Interviewer: The target is an endonuclease from Thermoplasmata: MKGTYILLMFLNLDKSIRIGKLGDMQFRNGWYVYIGSALNSLEGRIKRHLRSEKNHHWHIDFFSDHAKIKNVFFKEGTVKEECNVAHSFLESFDMVPNFGCSDCSCKSHLYVGEKTSFESIIENLQFEEFLQ

The starting nanobody, numbered sequentially along its chain, is: QVQLVESGGGLVQPRGSLRLSCAASGFALSTATMSWYRQAPGKEREMVSTISRSGAVINYSDSVKGRFTISRDNAKNTVYLHMNSLKPEDTAVYYCNADTYKNDPWGQGTQVTVSS

Co-folded model of the target and the binder:
């Protein structure tokens, strides 16, 4: 199945992380949300992000070495919705500039903010929790 | 209406320090991702540093990492670039840029010259 997923992540300490070609970025400790999509398998893509060892292909692969995935949410649909979802976060939350945007016009796919505020928007967008 | 004004440029000796300021008017700094860019003669404008709306995320180009520090003071509606260990290669016009999602204003620039 294809659609959009959200990774709710926590960074427990301030960190400098090399994010591929974006270079070294300094991240404040706290809660982050990553918005992504899958063309073939939401479950397969989500399970890839949950693995502790993987090749670094996307910006999120570098970030997830340091930030723990606390919850995963998903919504079946088209990949076009990924940017619409990202835009909803852009209006309310601080962004990690240019993160995950090489193939779209979005400003970012990684956001920083408060956990409860993230959970509220995720529920309002009607995402379902991915349970293992 | 929306305006950015850089200041603090000048002539400085190698290994010296300089603080650039970028004062914003017509919008709240807290609504914008702020960046410093620079352009040396005969070269393309390049990113120096970026700071997110809340300051939670900061990026530096490899050429300035460890020597320059970006900061923001939302109460003064101003962003700063603290430049330490300056090199002749840092000689350029430095530009402030804001991304407010509606506008991408640029300042007029301030000249930094590091004498050899």
């Amino acid at each position: 199945m294809k659609g959009t997923y959200i990774l709710l992540m926590f960074l427990n300490l301030d960190k400098s992380i090399r994010i591929g070609k974006l270079g070294d970025m300094q991240f404040r400790n706290g809660w982050y949300v990553y918005i992504g999509s899958a063309l073939n398998s939401l479950e397969g893509r989500i399970k890839r992000h949950l693995r502790s060892e993987k090749n670094h292909h996307w910006h999120i692969d570098f970030f997830s070495d340091h930030a723990k995935i606390k919850n995963v949410f998903f919504k079946e649909g088209t990949v076009k919705e990924e940017c619409n979802v990202a835009h909803s976060f852009l209006e309310s939350f601080d962004m990690v500039p240019n993160f995950g945007c090489s193939d779209c016009s979005c400003k970012s796919h990684l956001y920083v903010g408060e956990k409860t505020s993230f959970e509220s928007i995720i529920e309002n967008l009607q995402f379902e929790e991915f349970l293992q | 209406q929306v305006q950015l004004v850089e200041s603090g440029g000048g002539l400085v000796q190698p290994r010296g320090s300089l603080r650039l300021s970028c004062a914003a008017s017509g919008f709240a700094l807290s609504t914008a991702t702020m960046s410093w860019y620079r352009q040396a003669p005969g070269k393309e404008r390049e990113m120096v540093s970026t700071i997110s709306r809340s300051g939670a995320v900061i990026n530096y180009s490899d050429s300035v990492k460890g020597r320059f520090t970006i900061s923001r003071d939302n109460a003064k509606n101003t962003v700063y670039l603290h430049m330490n260990s300056l090199k002749p290669e840092d000689t350029a016009v430095y530009y402030c840029n804001a991304d407010t999602y509606k506008n991408d204003p640029w300042g007029q620039g301030t000249q930094v010259t590091v004498s050899s």

All structures and binding outcomes here are computed predictions, not measurements.

In the binder's CDR2, Arg53 hydrogen-bonds to the backbone of target Leu90 and Phe93 and contacts Asp94. How would affinity compare with Arg53→Leu?

Designer: Predicted affinity is far lower, with no reliable pose. Leucine's side chain cannot donate hydrogen bonds, which probably costs an anchor. The starting design remains the baseline.

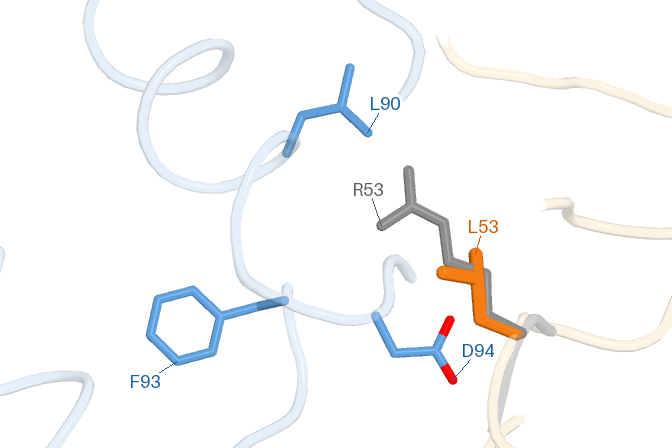
Arg53→Leu beside target Leu90, Phe93 and Asp94, with the old side chain gray, the new orange and the target blue. These views use one predicted model apiece and draw its polar contacts as dashes; the text goes by what most predictions agree on, which may be fewer bonds.

Interviewer: Binder Ser54 hydrogen-bonds to target Asp94 and, through its backbone, Arg28. Does Ser54→Thr make a stronger partner?

Designer: Yes, a stronger one is predicted, and it becomes the baseline. Threonine keeps those bonds and adds another to Arg28. Its methyl group may steady the loop.

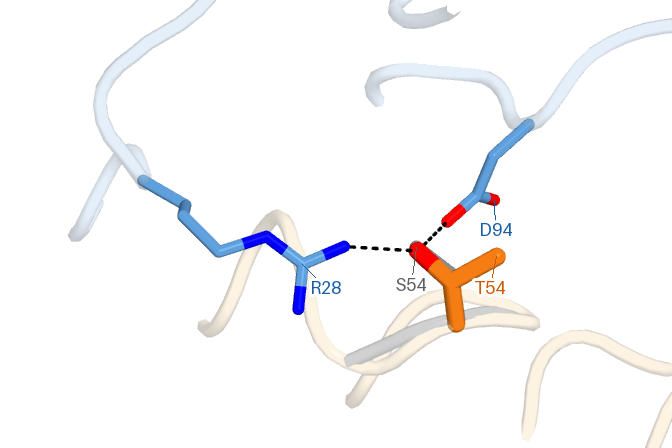
Ser54→Thr with target Arg28 and Asp94.

Interviewer: Thr33, in CDR1, rests against target Pro97. What does Thr33→Tyr do to the complex?

Designer: It weakens it in the prediction. Tyrosine also reaches Met95, but binder Asn59, Lys65 and Tyr101 each lose a contact. The bulky ring may nudge the binder out of position.

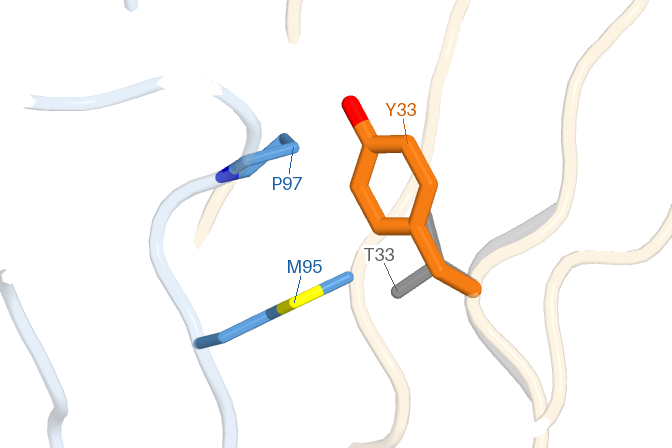
Thr33→Tyr with target Met95 and Pro97.

Interviewer: In CDR2, Thr50 touches target Pro97 and Ser52 hydrogen-bonds to Asp94. Do Thr50→Leu and Ser52→Gly together affect binding?

Designer: Predicted binding weakens greatly, and no dependable pose emerges. Glycine removes a hydroxyl and leucine may crowd Pro97, but their effects can't be separated.

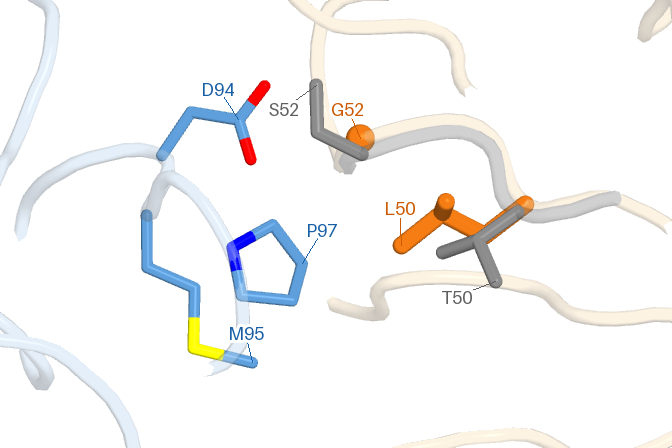
Thr50→Leu and Ser52→Gly with target Asp94, Met95 and Pro97.

Interviewer: Asp104, in CDR3, grazes target Lys107. Where would affinity stand with Asp104→Trp?

Designer: Computed affinity is roughly unchanged, so the baseline stays. Tryptophan lies against Lys107 while binder Asp99 stops packing there, perhaps an even trade.

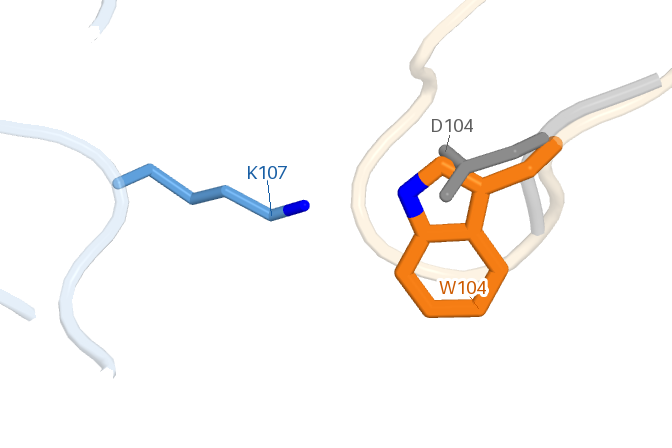
Asp104→Trp with target Lys107.

Interviewer: Arg53 still bonds to the target backbone at Leu90 and Phe93. With Thr54 present, does Arg53→Leu give a stronger partner?

Designer: No, a far weaker one is predicted, again without a trustworthy pose. Threonine next door apparently can't replace arginine's bonds.

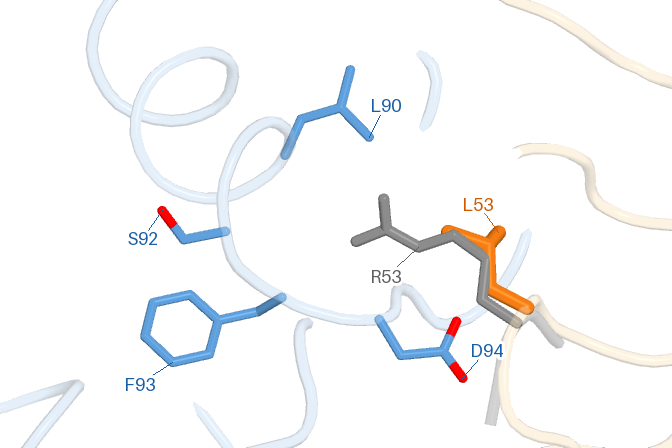
Arg53→Leu with target Leu90, Ser92, Phe93 and Asp94.

Interviewer: Thr33 touches target Pro97, while CDR3's Tyr101 hydrogen-bonds to His87 and leans on it and Leu90. What do Thr33→Val and Tyr101→Leu do to the complex?

Designer: They strengthen it in the model, and both enter the baseline. Valine touches Met95 and Pro97, while leucine keeps Leu90 and gives up His87. Compact nonpolar side chains plausibly suit these greasy neighbours, though neither substitution can be credited alone.

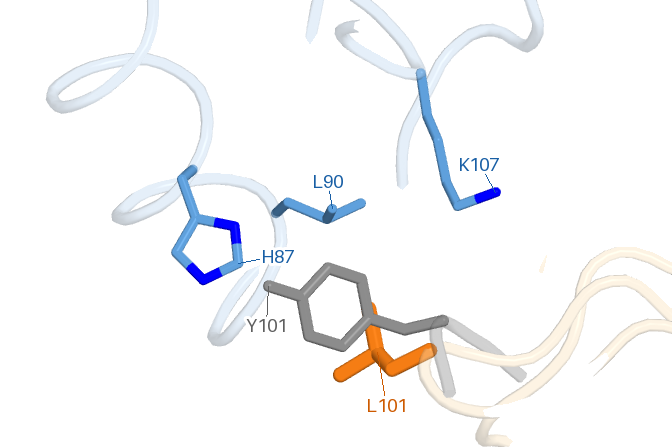
Tyr101→Leu with target His87, Leu90 and Lys107.

Interviewer: Binder Asp104 now has no stable contact with the target. Does Asp104→Ser affect binding?

Designer: Predicted binding improves, and the baseline takes Ser104. Serine makes no lasting contact either, and binder Arg53 stops packing against Asp94, so the contacts don't explain the gain.

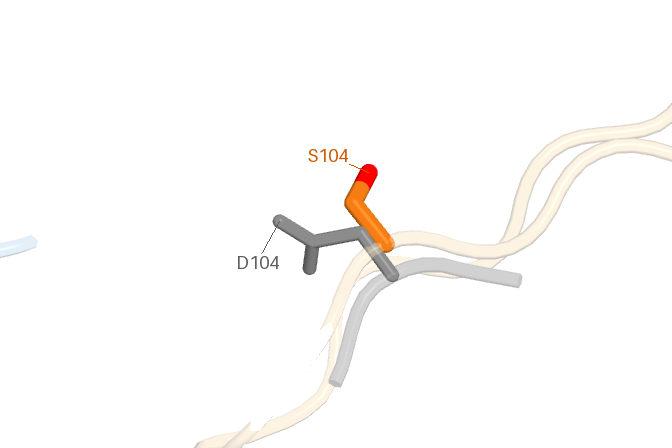
Asp104→Ser, with no target residue close enough to draw.

Interviewer: Arg53 retains its bonds to target Leu90, Phe93 and Asp94. How would affinity compare with Arg53→Gly?

Designer: It is predicted to be far lower. Only the bond from the binder's backbone to Asp94 survives, suggesting that arginine's side chain supplies much of the hold.

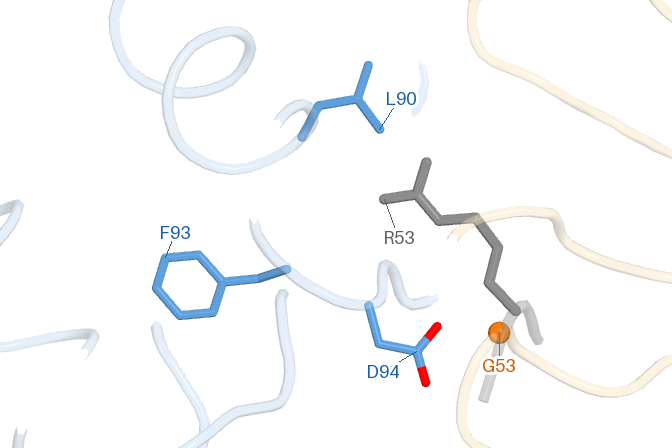
Arg53→Gly with target Leu90, Phe93 and Asp94.

Interviewer: The backbone of CDR2's Gly55 bonds to target Arg28, and CDR3's Thr100 brushes Lys107. Do Gly55→Glu and Thr100→Asp make a stronger partner?

Designer: No, the prediction is a weaker one. Glu55 loses that bond and only skims Arg28 and Asp94, while Asp100 finds no steady partner. Binder Arg53 and Thr54 gain contacts, but Val33 and Tyr60 lose some. Neither acid forms a salt bridge, and the blame can't be divided.

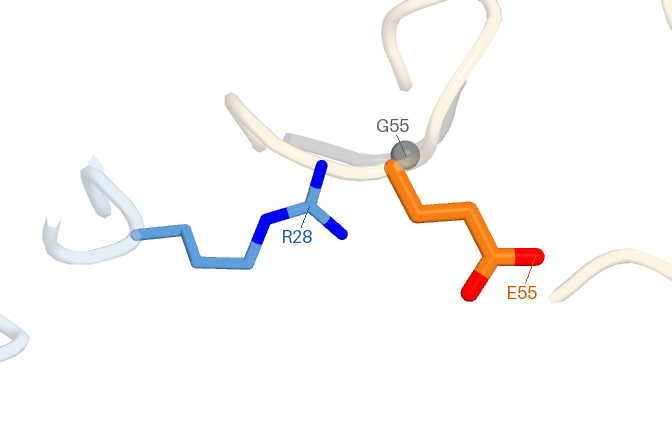
Gly55→Glu with target Arg28.

Interviewer: What does Gly55→Thr alone, at that same link to target Arg28, do to the complex?

Designer: It weakens the modelled complex. The Arg28 bond goes again, although binder Arg53 regains packing on Asp94. The loop may need a backbone shape that glycine adopts most easily.

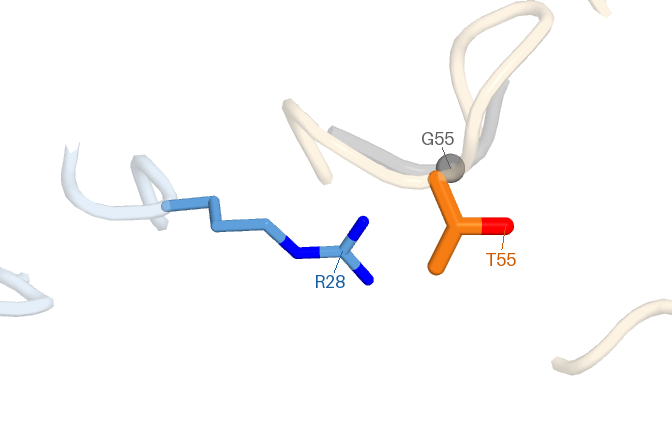
Gly55→Thr with target Arg28.

Interviewer: Binder Ser52 hydrogen-bonds to target Asp94. Does Ser52→Arg affect binding?

Designer: Predicted binding falls sharply, with no convincing pose. Arginine could pair with aspartate in principle, but this spot probably has room only for a small hydrogen-bonding side chain.

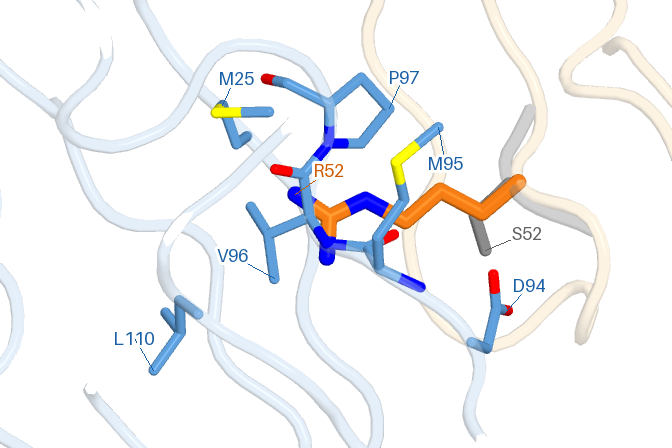
Ser52→Arg laid onto the earlier design's pose, with target Met25, Asp94, Met95, Val96, Pro97 and Leu110.

Interviewer: In CDR2, Val57 sits against target Phe27 and Val96, and Ile58 pairs backbones with Gln26. How would affinity compare with Val57→Ile and Ile58→Val?

Designer: Comparable affinity is predicted, so neither is kept. Ile57 additionally reaches Tyr32 and Pro97, and Val58 preserves the backbone bond. These similar side chains seem tolerated together, without benefit from the wider contact.

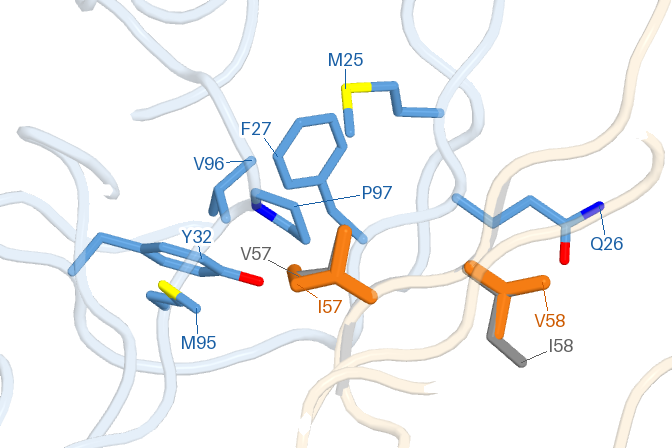
Val57→Ile and Ile58→Val with target Gln26, Phe27, Tyr32, Val96 and Pro97.

Interviewer: Does Arg53→Ile, replacing the side chain that bonds to target Leu90 and Phe93, give a stronger partner?

Designer: No, a weaker one is expected. Both bonds vanish, the backbone bond to Asp94 stays, and binder Tyr60 leaves Gln26. As with leucine, nonpolar bulk seems a poor replacement for hydrogen-bond donors.

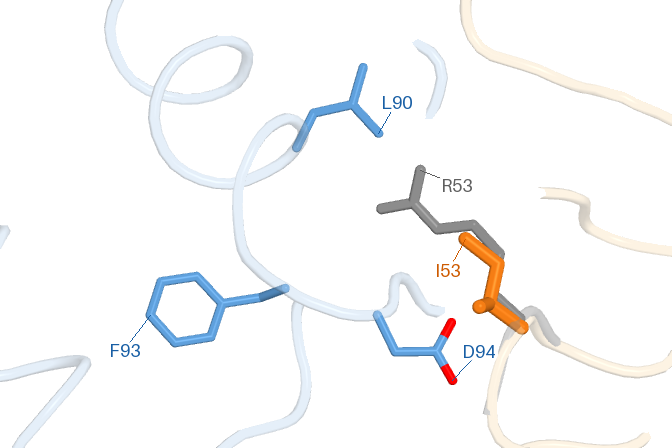
Arg53→Ile with target Leu90, Phe93 and Asp94.

Interviewer: Binder Thr54 now hydrogen-bonds to and nestles against target Asp94. What does reverting it, Thr54→Ser, do to the complex?

Designer: It weakens it, by the prediction. Serine makes the same contacts, so they don't explain the difference, but threonine's branch may restrain the loop.

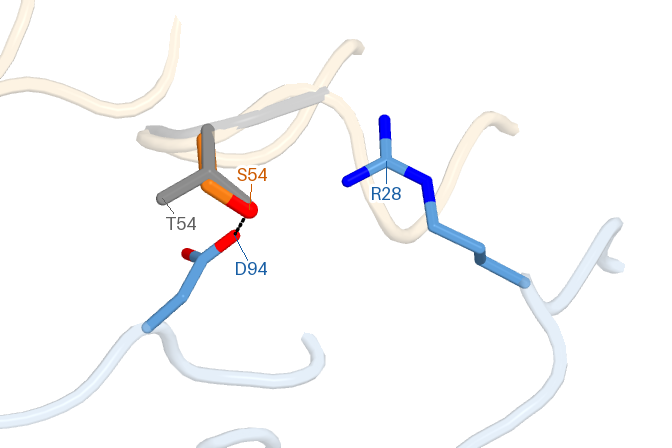
Thr54→Ser with target Arg28 and Asp94.

Interviewer: Binder Gly55 and Ile58 make backbone bonds to target Arg28 and Gln26, respectively. Do Gly55→Gln and Ile58→Tyr affect binding?

Designer: Computed binding weakens. Gln55 loses the Arg28 bond. Tyr58 keeps its bond and packs against Gln26, while binder Tyr60 loses that contact and Arg53 settles against Asp94. The result fits a need for glycine, though tyrosine may contribute.

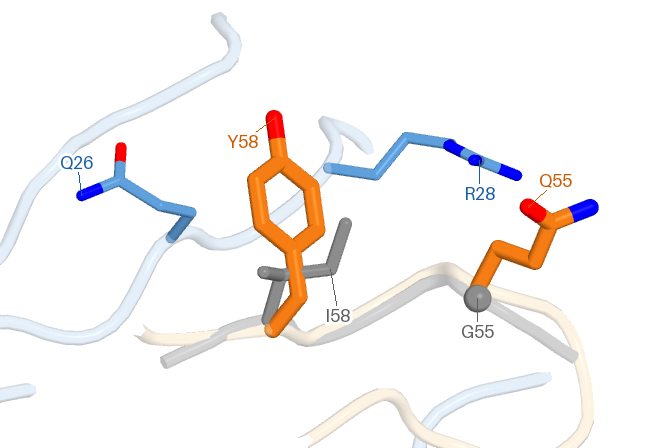
Gly55→Gln and Ile58→Tyr with target Gln26 and Arg28.

Interviewer: Asn59, in CDR2, hydrogen-bonds to the backbone of target Leu22 and touches Met25. How would affinity compare with Asn59→Leu?

Designer: Predicted affinity is higher, making this the baseline. Leucine gives up the bond and only lightly touches Leu22, Gly23, Asp24 and Met25. It may be easier to shield from water than asparagine, but the contacts offer no clear explanation.

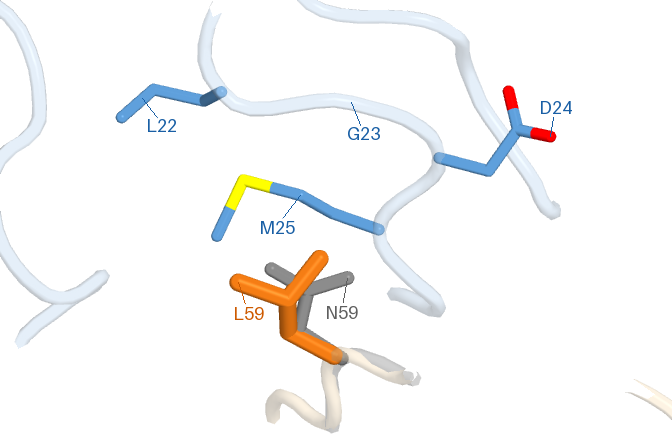
Asn59→Leu with target Leu22, Gly23, Asp24 and Met25.

Interviewer: Which design is best overall?

Designer: This one, carrying Thr33→Val, Ser54→Thr, Asn59→Leu, Tyr101→Leu and Asp104→Ser. It has a confident modelled interface and is predicted to bind far better than the start: QVQLVESGGGLVQPRGSLRLSCAASGFALSTAVMSWYRQAPGKEREMVSTISRTGAVILYSDSVKGRFTISRDNAKNTVYLHMNSLKPEDTAVYYCNADTLKNSPWGQGTQVTVSS

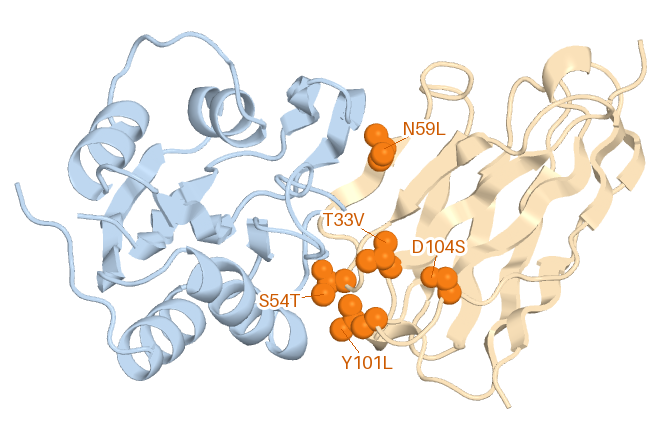
The final complex, with the target pale blue, the binder pale orange and side chains that differ from the start as orange spheres.

Interviewer: What does this target want from a binder?

Designer: The predictions favor a CDR2 built around target Asp94 and Arg28: small hydroxyl-bearing Ser52, Arg53 reaching the backbone of Leu90 and Phe93, threonine over serine at 54, and glycine at 55. Binder Ala56 and Ile58 pair backbones with target Arg28 and Gln26, while Val57 covers Phe27 and Val96.

Around that core, they favor moderate nonpolar side chains: Leu59 near target Met25, and Val33 and Leu101, supported only as a pair, against Met95, Pro97 and Leu90. Serine is preferred at 104, for unclear reasons. Binder Asp62, Lys65 and Asp99 form salt bridges with target Arg18, Asp24 and Lys107, though their worth is untested.

The predictions discourage replacing Arg53 or Gly55 and putting bulky residues at 33 or 52. Extra contacts alone don't reliably improve predicted binding.